# Minibinder substitutions against a bacterial DUF3795 domain-containing protein

The target is a DUF3795 domain-containing protein from Bacteria.

Target sequence: MIDNKRLELVAPCGIDCGICELYLCRDNQGLFDVLVSKGIPKEKIPCDGCRPNNGACPIMPETCKTYSCVSEKDLAFCTECNSFPCTKLHPAADRANVLPHNMKVYNLNQISRIGTQEFVKHSLENKKRYFSGKMEIGNGPQI

Starting minibinder, the first baseline: MKFIKKNNQKYASLGKYDFELFPLKTDDGEPILVVNIVKKETNEMRVFFFKVDSTDVSDEILEEKADYALKNVQF

A model of the two together, with the target as the first chain:
């Protein structure tokens, strides 16, 4: 049984904060040190997750506009919005032609089909598949 | 294949599979179509990305890409 604290780490936009390096450094001093060496303010990590921080992210100067939007609408996830998927969920990545990084909409669709409890069992593998592997436009993931 | 629109995403069902189809732009502003294919029995999901001419994708192109995903998916 996945406890409620783990489920709260799934952000309204579909990002799983429980597998984010900024969160995970709480159990990994080496990772913590690497993040600080890369310029992350040490007083802002370990990150507690998007929902506990009310959309404040250690690497962003302002509160996340997506979080503010979903919070103002009193929605648990962006899939509950009449405009899903919207432009706030189309983040571009600098390798989008070979490894698209729009995990938000993919994750949100998976969450809608199988629920958050089942989703968190797959989120790390999904992240590894889309960020570590090669994907070509016109083909599915190679895992 | 018949597509049902809900919000800005389209859905289809064929045999043992469901499809979720939505447009996306890359960092370079290139329009692509994302096709999620779902195995109904297990809820296993796979994703395909296709180049398209615009984010306003015709049902003909949606069907073409869904058929491609169906023929090429590996779970």
């Amino acid at each position: 049984m996945i406890d409620n604290k783990r489920l709260e780490l799934v952000a309204p936009c579909g990002i799983d904060c429980g597998i984010c390096e900024l969160y995970l450094c709480r159990d990994n001093q080496g990772l913590f040190d690497v993040l600080v060496s890369k310029g992350i303010p040490k007083e802002k990590i370990p990150c507690d997750g998007c929902r506990p921080n009310n959309g404040a992210c250690p690497i962003m100067p302002e509160t996340c506009k997506t979080y503010s939007c979903v919070s103002e609408k009193d929605l648990a996830f962006c899939t509950e919005c009449n405009s899903f998927p919207c432009t706030k969920l189309h983040p571009a990545a600098d390798r989008a032609n070979v490894l698209p990084h729009n995990m938000k909409v993919y994750n949100l669709n998976q969450i809608s089909r199988i629920g958050t409890q089942e989703f968190v069992k797959h989120s790390l593998e999904n992240k590894k598949r889309y960020f570590s592997g090669k994907m070509e436009i016109g083909n599915g993931p190679q895992i | 294949m018949k597509f049902i629109k809900k919000n800005n995403q389209k859905y289809a069902s064929l045999g043992k599979y469901d499809f979720e189809l939505f447009p996306l732009k890359t960092d370079d502003g290139e329009p692509i179509l994302v096709v999620n294919i779902v195995k109904k029995e297990t809820n296993e999901m796979r994703v395909f990305f296709f180049k398209v001419d615009s984010t306003d994708v015709s049902d003909e192109i949606l069907e073409e890409k869904a058929d491609y995903a169906l023929k090429n998916v590996q779970f």

All structures and binding effects here are computed predictions, not experimental measurements.

## Round 1: K6->H

Binder K6, on strand 1, only grazes target F84. When K6->H is introduced, predicted binding is greatly weakened. The variant cannot be placed reliably on the target, and the lysine's marginal contact does not explain so large a loss.

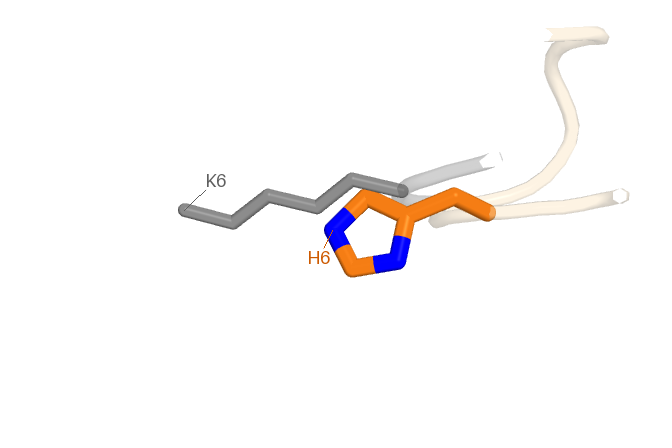
K6->H, with the old side chain gray and the new one orange; target residues, blue in close-ups, are too distant to appear here. The close-ups each come from a single predicted structure, whose polar contacts are dashed; the discussion ignores those that don't recur across predictions.

## Round 2: N7->E

Binder loop residue N7 hydrogen-bonds to the backbone of target C81 and rests against N82. N7->E is predicted to weaken binding sharply. No dependable bound structure emerges. Glutamate's side chain is negative and cannot donate a hydrogen bond, which probably suits the nearby backbone carbonyls poorly.

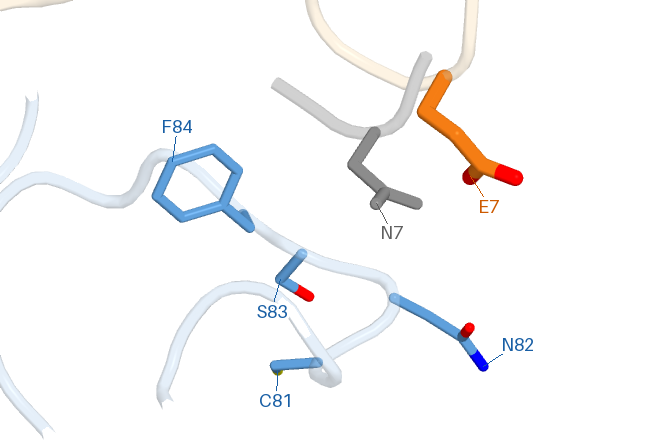
N7->E beside target C81, N82, S83 and F84.

## Round 3: N8->G and V38->I

Binder loop residue N8 hydrogen-bonds to the target backbone at S83 through its side chain and at F84 through its main chain. Binder V38, on strand 4, touches target R113. The variant with N8->G and V38->I is expected to bind worse. Its placement is uncertain. Glycine may loosen the loop, but neither substitution is tested alone.

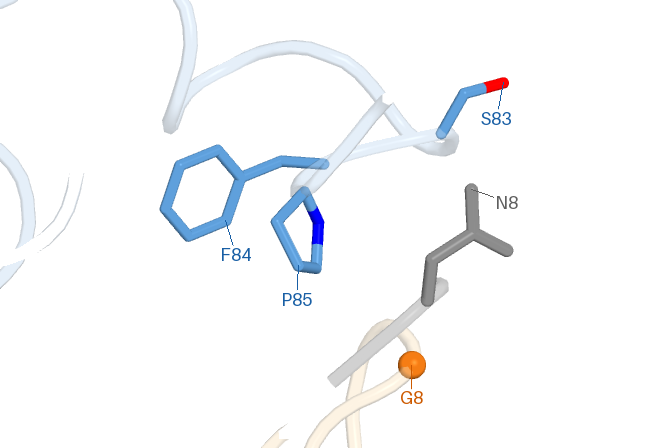
N8->G beside target S83, F84 and P85.

## Round 4: N7->T

Binder N7 again starts in contact with target C81 and N82. With N7->T in the baseline, modelled binding is essentially unchanged, and N7 stays. Threonine keeps the N82 contact and bonds to the target backbone at F84 instead. Taken with the glutamate result, this suggests that a small, neutral hydrogen-bond donor fits here.

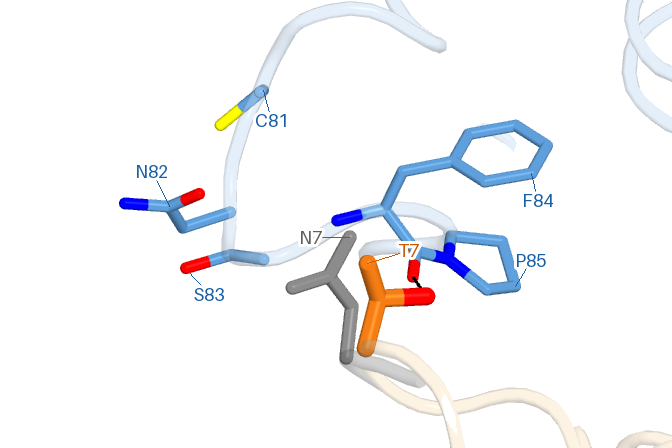
N7->T with target residues C81 through P85.

## Round 5: N36->Y

Binder N36, on strand 4, lightly brushes target Y106 and N109. The computation predicts weaker binding for N36->Y. It yields no trustworthy pose; the ring may be too bulky so near the target helix.

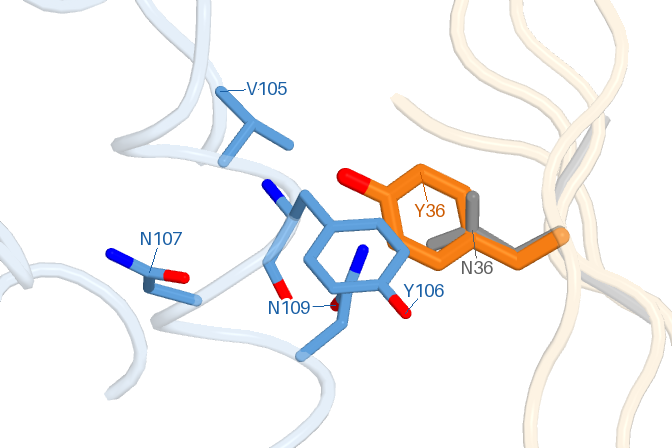
N36->Y, overlaid on the baseline pose, with target V105, Y106, N107 and N109.

## Round 6: N8->I and F48->L

Binder N8 bonds to target S83 and F84, while binder F48, on strand 5, lies against target G140. The variant carrying N8->I and F48->L is predicted to bind far worse. Its contacts cannot be assigned. Isoleucine has no side-chain hydrogen bond to offer and leucine may cover G140 less well, so either could contribute.

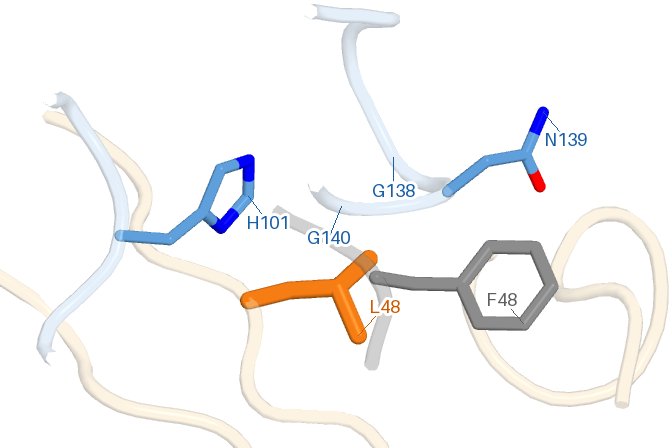
F48->L with target H101, G138, N139 and G140.

## Round 7: N8->I and Q9->L

N8->I now accompanies Q9->L on binder strand 2, where the glutamine hydrogen-bonds to target N109. When both enter the baseline, predicted binding falls steeply. The model settles on no clear arrangement. Every variant lacking N8 fares worse, which suggests that its bond to target S83 matters, although each carries a second substitution.

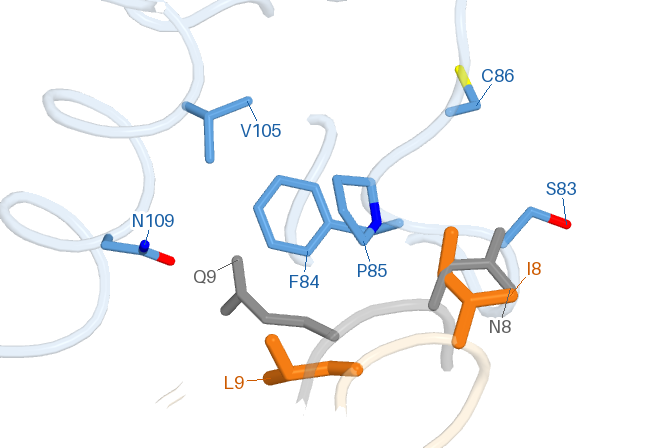
N8->I and Q9->L with target S83, F84, P85 and N109.

## Round 8: V47->F

Binder V47, on strand 5, contacts target Y106, Y130 and P141. V47->F is predicted to strengthen binding greatly and joins the baseline. Phenylalanine keeps both tyrosine contacts and touches target V105 in place of P141, while its backbone hydrogen-bonds to Y130. The ring probably fills a hydrophobic space between the target helices that valine leaves partly empty.

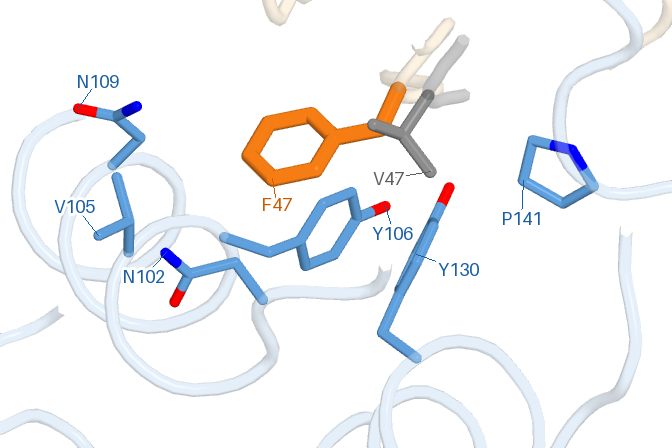
V47->F among target V105, Y106, Y130 and P141.

## Round 9: F47->Y

Binder F47 now sits against target V105, Y106 and Y130. The F47->Y variant binds far worse in the model and has no reliable pose. Only a hydroxyl is added, so the site likely lacks the room or the polar partner that it needs.

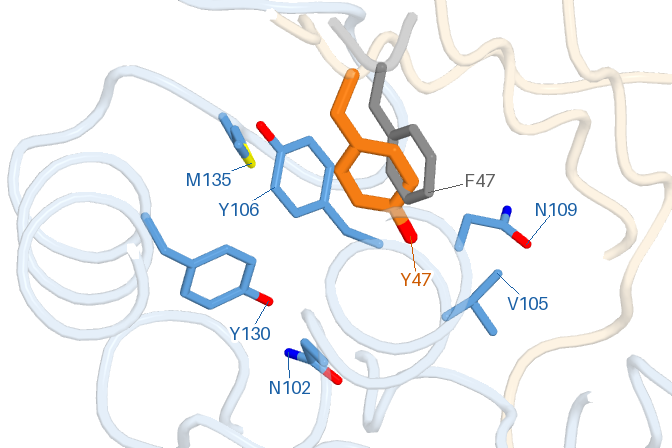
F47->Y among target N102, V105, Y106, Y130 and M135.

## Round 10: F47->T

F47->T exchanges the same binder ring for a small, polar, branched side chain. With this substitution, computed binding is much weaker, and F47 stays. The new contacts are unresolved, but valine, tyrosine and threonine all trail phenylalanine, consistent with a site that needs both bulk and a wholly nonpolar side chain.

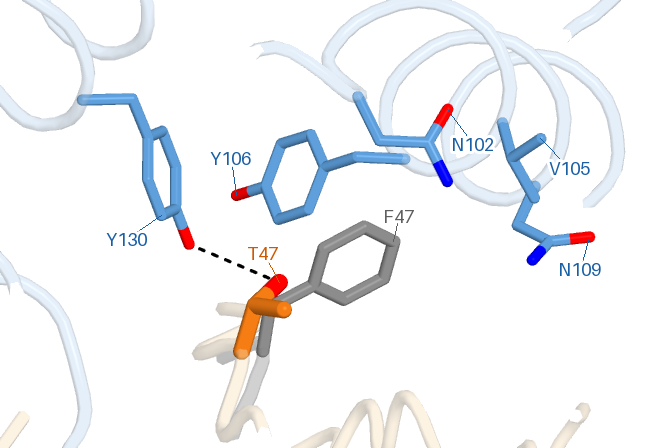
F47->T among target N102, V105, Y106, N109 and Y130.

## Round 11: F22->L and D28->K

Binder F22, on strand 3, touches target P85 and V105; binder loop residue D28 has no lasting target contact. Together, F22->L and D28->K are predicted to strengthen binding, and both are carried forward.

L22 keeps both contacts and adds target F84, while K28 forms a salt bridge with target D94. Binder L24 shifts from target H90 to P85 and V105, and binder D27 picks up H90. The binder also loses Q9's contact with P85 and K25's backbone bond to H90. Better charge pairing, a closer hydrophobic fit or both may explain the gain.

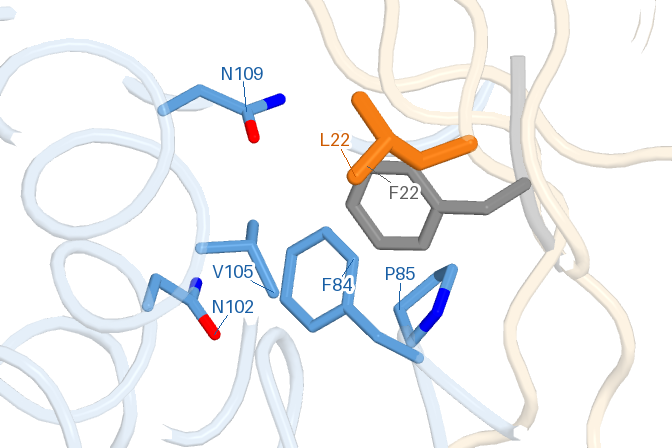
F22->L with target F84, P85 and V105.

## Round 12: D18->E

Binder D18, on strand 3, leans against target R113 and forms a salt bridge with it. The D18->E variant is expected to bind about as well and is not adopted. Glutamate keeps the bridge without the close packing, and binder K51 loses target I137. Charge appears to matter more than length.

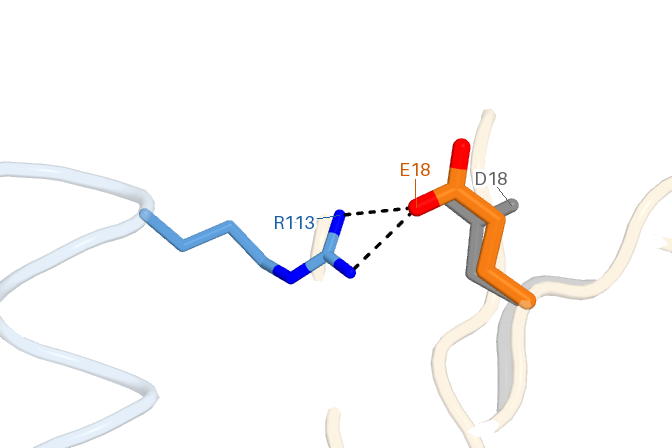
D18->E beside target R113.

## Round 13: D18->Q

D18->Q puts a neutral amide in place of the binder acid paired with target R113. When it is introduced, predicted binding is weakened. A hydrogen bond replaces the salt bridge, supporting the inference that negative charge counts here. Other losses may contribute: binder N7's bond to target C81, and binder Q9's bond and E20's packing with target N109.

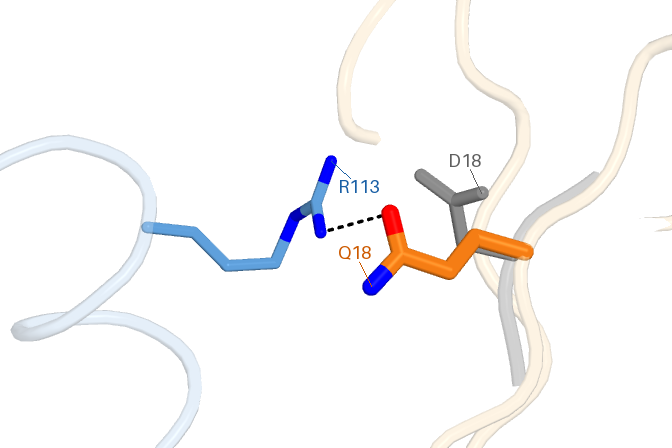
D18->Q beside target R113.

## Round 14: V38->W

Binder V38 also rests on target R113. V38->W is computed to weaken binding. Tryptophan reaches target Q110 and I114 as well, but binder E20 loses its salt bridge to R113. Binder N7 also loses its bond to target C81, and binder F49 its contact with target P91. The large ring seems to gain local contact at the expense of the wider fit.

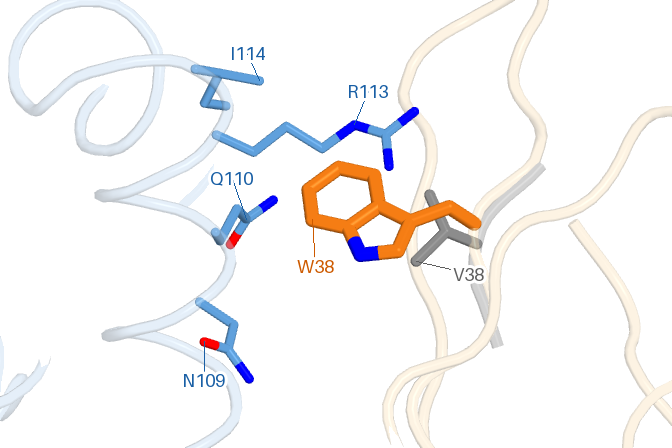
V38->W with target N109, Q110, R113 and I114.

## Round 15: L24->V

Binder L24, on strand 3, spans target P85, P91 and V105. The L24->V variant is predicted to bind far worse. Valine reaches only P91, binder L22 loses target F84 and V105, and binder Q9 loses its bond to target N109. A new hydrogen bond from binder D27 to target H90 does not compensate. Leucine's length probably holds this hydrophobic cluster together.

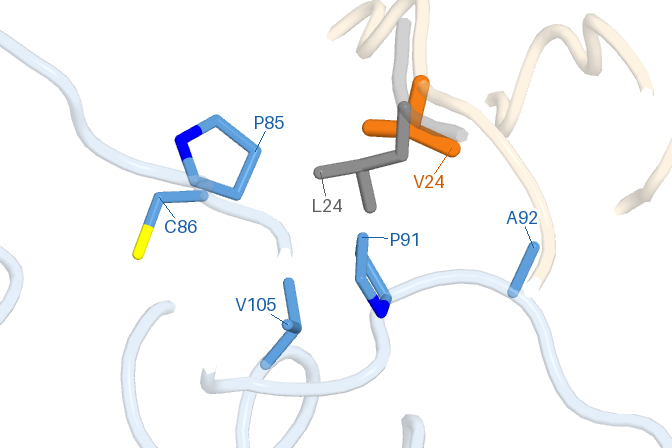
L24->V with target P85, P91 and V105.

## Round 16: V34->Q

Binder V34, on strand 4, only just reaches target V105. When V34->Q is introduced, modelled binding improves, and this variant becomes the baseline. Glutamine makes fuller contact with V105, although binder L22 loses target F84. No hydrogen bond from Q34 to the target appears, so the benefit may come from its longer reach.

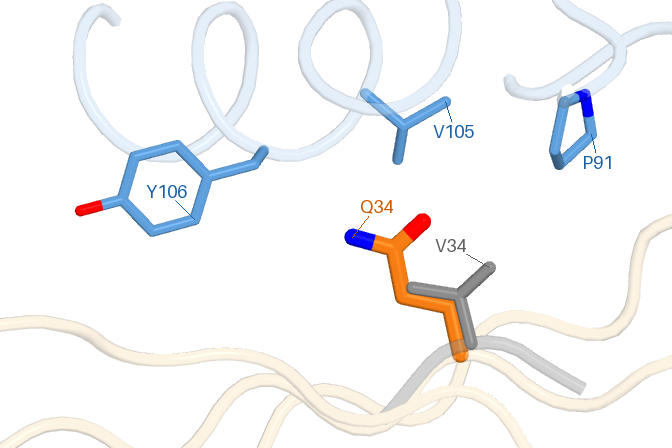
V34->Q with target P91, V105 and Y106.

## Round 17: K25->M

Binder K25, on strand 3, skims target H90 and P91. K25->M is predicted to leave binding about the same, and K25 stays. Methionine's contacts are equally faint, suggesting that this side chain contributes little.

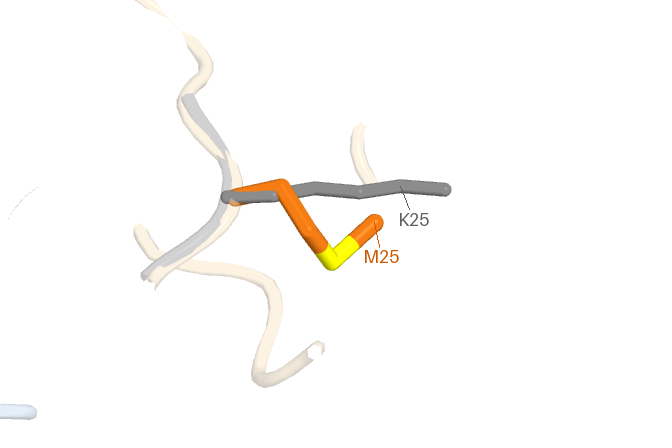
K25->M, with no target residue near enough to be drawn.

## Round 18: I32->V

In the baseline, binder I32 on strand 4 contacts target P91. The I32->V variant is expected to bind about as well and is not kept. Valine touches target P141 instead, and binder Q9 gains target F84, so the exchanged contacts may roughly balance.

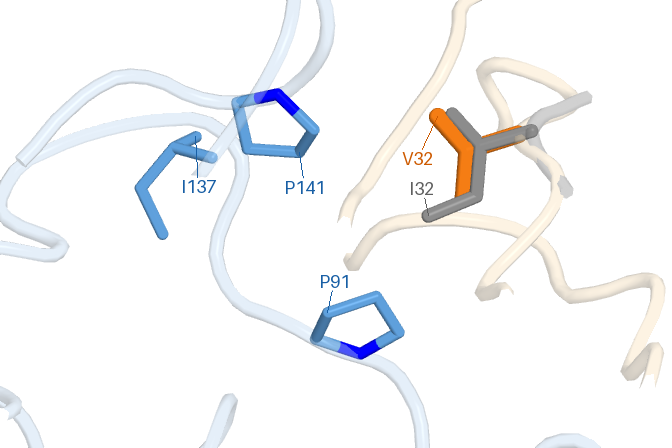
I32->V with target P91, I137 and P141.

## The final design and what the target favors

The highest-ranked design carries F22->L, D28->K, V34->Q and V47->F. It is predicted to bind far better than the start, and its interface is modelled with confidence.

Final sequence: MKFIKKNNQKYASLGKYDFELLPLKTDKGEPILQVNIVKKETNEMRFFFFKVDSTDVSDEILEEKADYALKNVQF

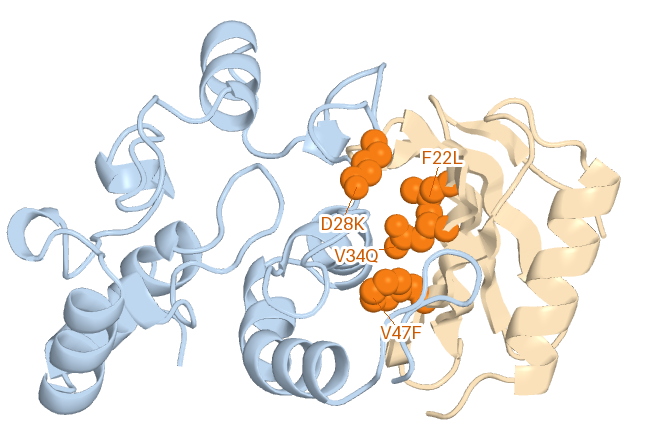
The final complex, with the target pale blue, the binder pale orange and side chains that differ from the start as orange spheres.

The predictions favor a closely fitted hydrophobic center. The clearest preferences are phenylalanine at binder position 47, against target Y106 and Y130, and leucine at 24, across target P85, P91 and V105. Binder Q34 adds reach toward V105. Leucine at 22 and lysine at 28, the latter facing target D94, are favored as a pair.

Around that center, the predictions favor matched polar groups: a small neutral donor at binder position 7, probably asparagine at 8 for the target's loop backbone, and an acid at 18 for target R113. In the model, binder E20 also pairs with R113, Q9 bonds to target N109, and F49 makes a backbone bond to target G138, though none is varied alone.

They disfavor tyrosine or a small side chain at binder position 47, shortening 24, neutralizing 18, glutamate at 7, histidine at 6, and large aromatic rings at 36 or 38.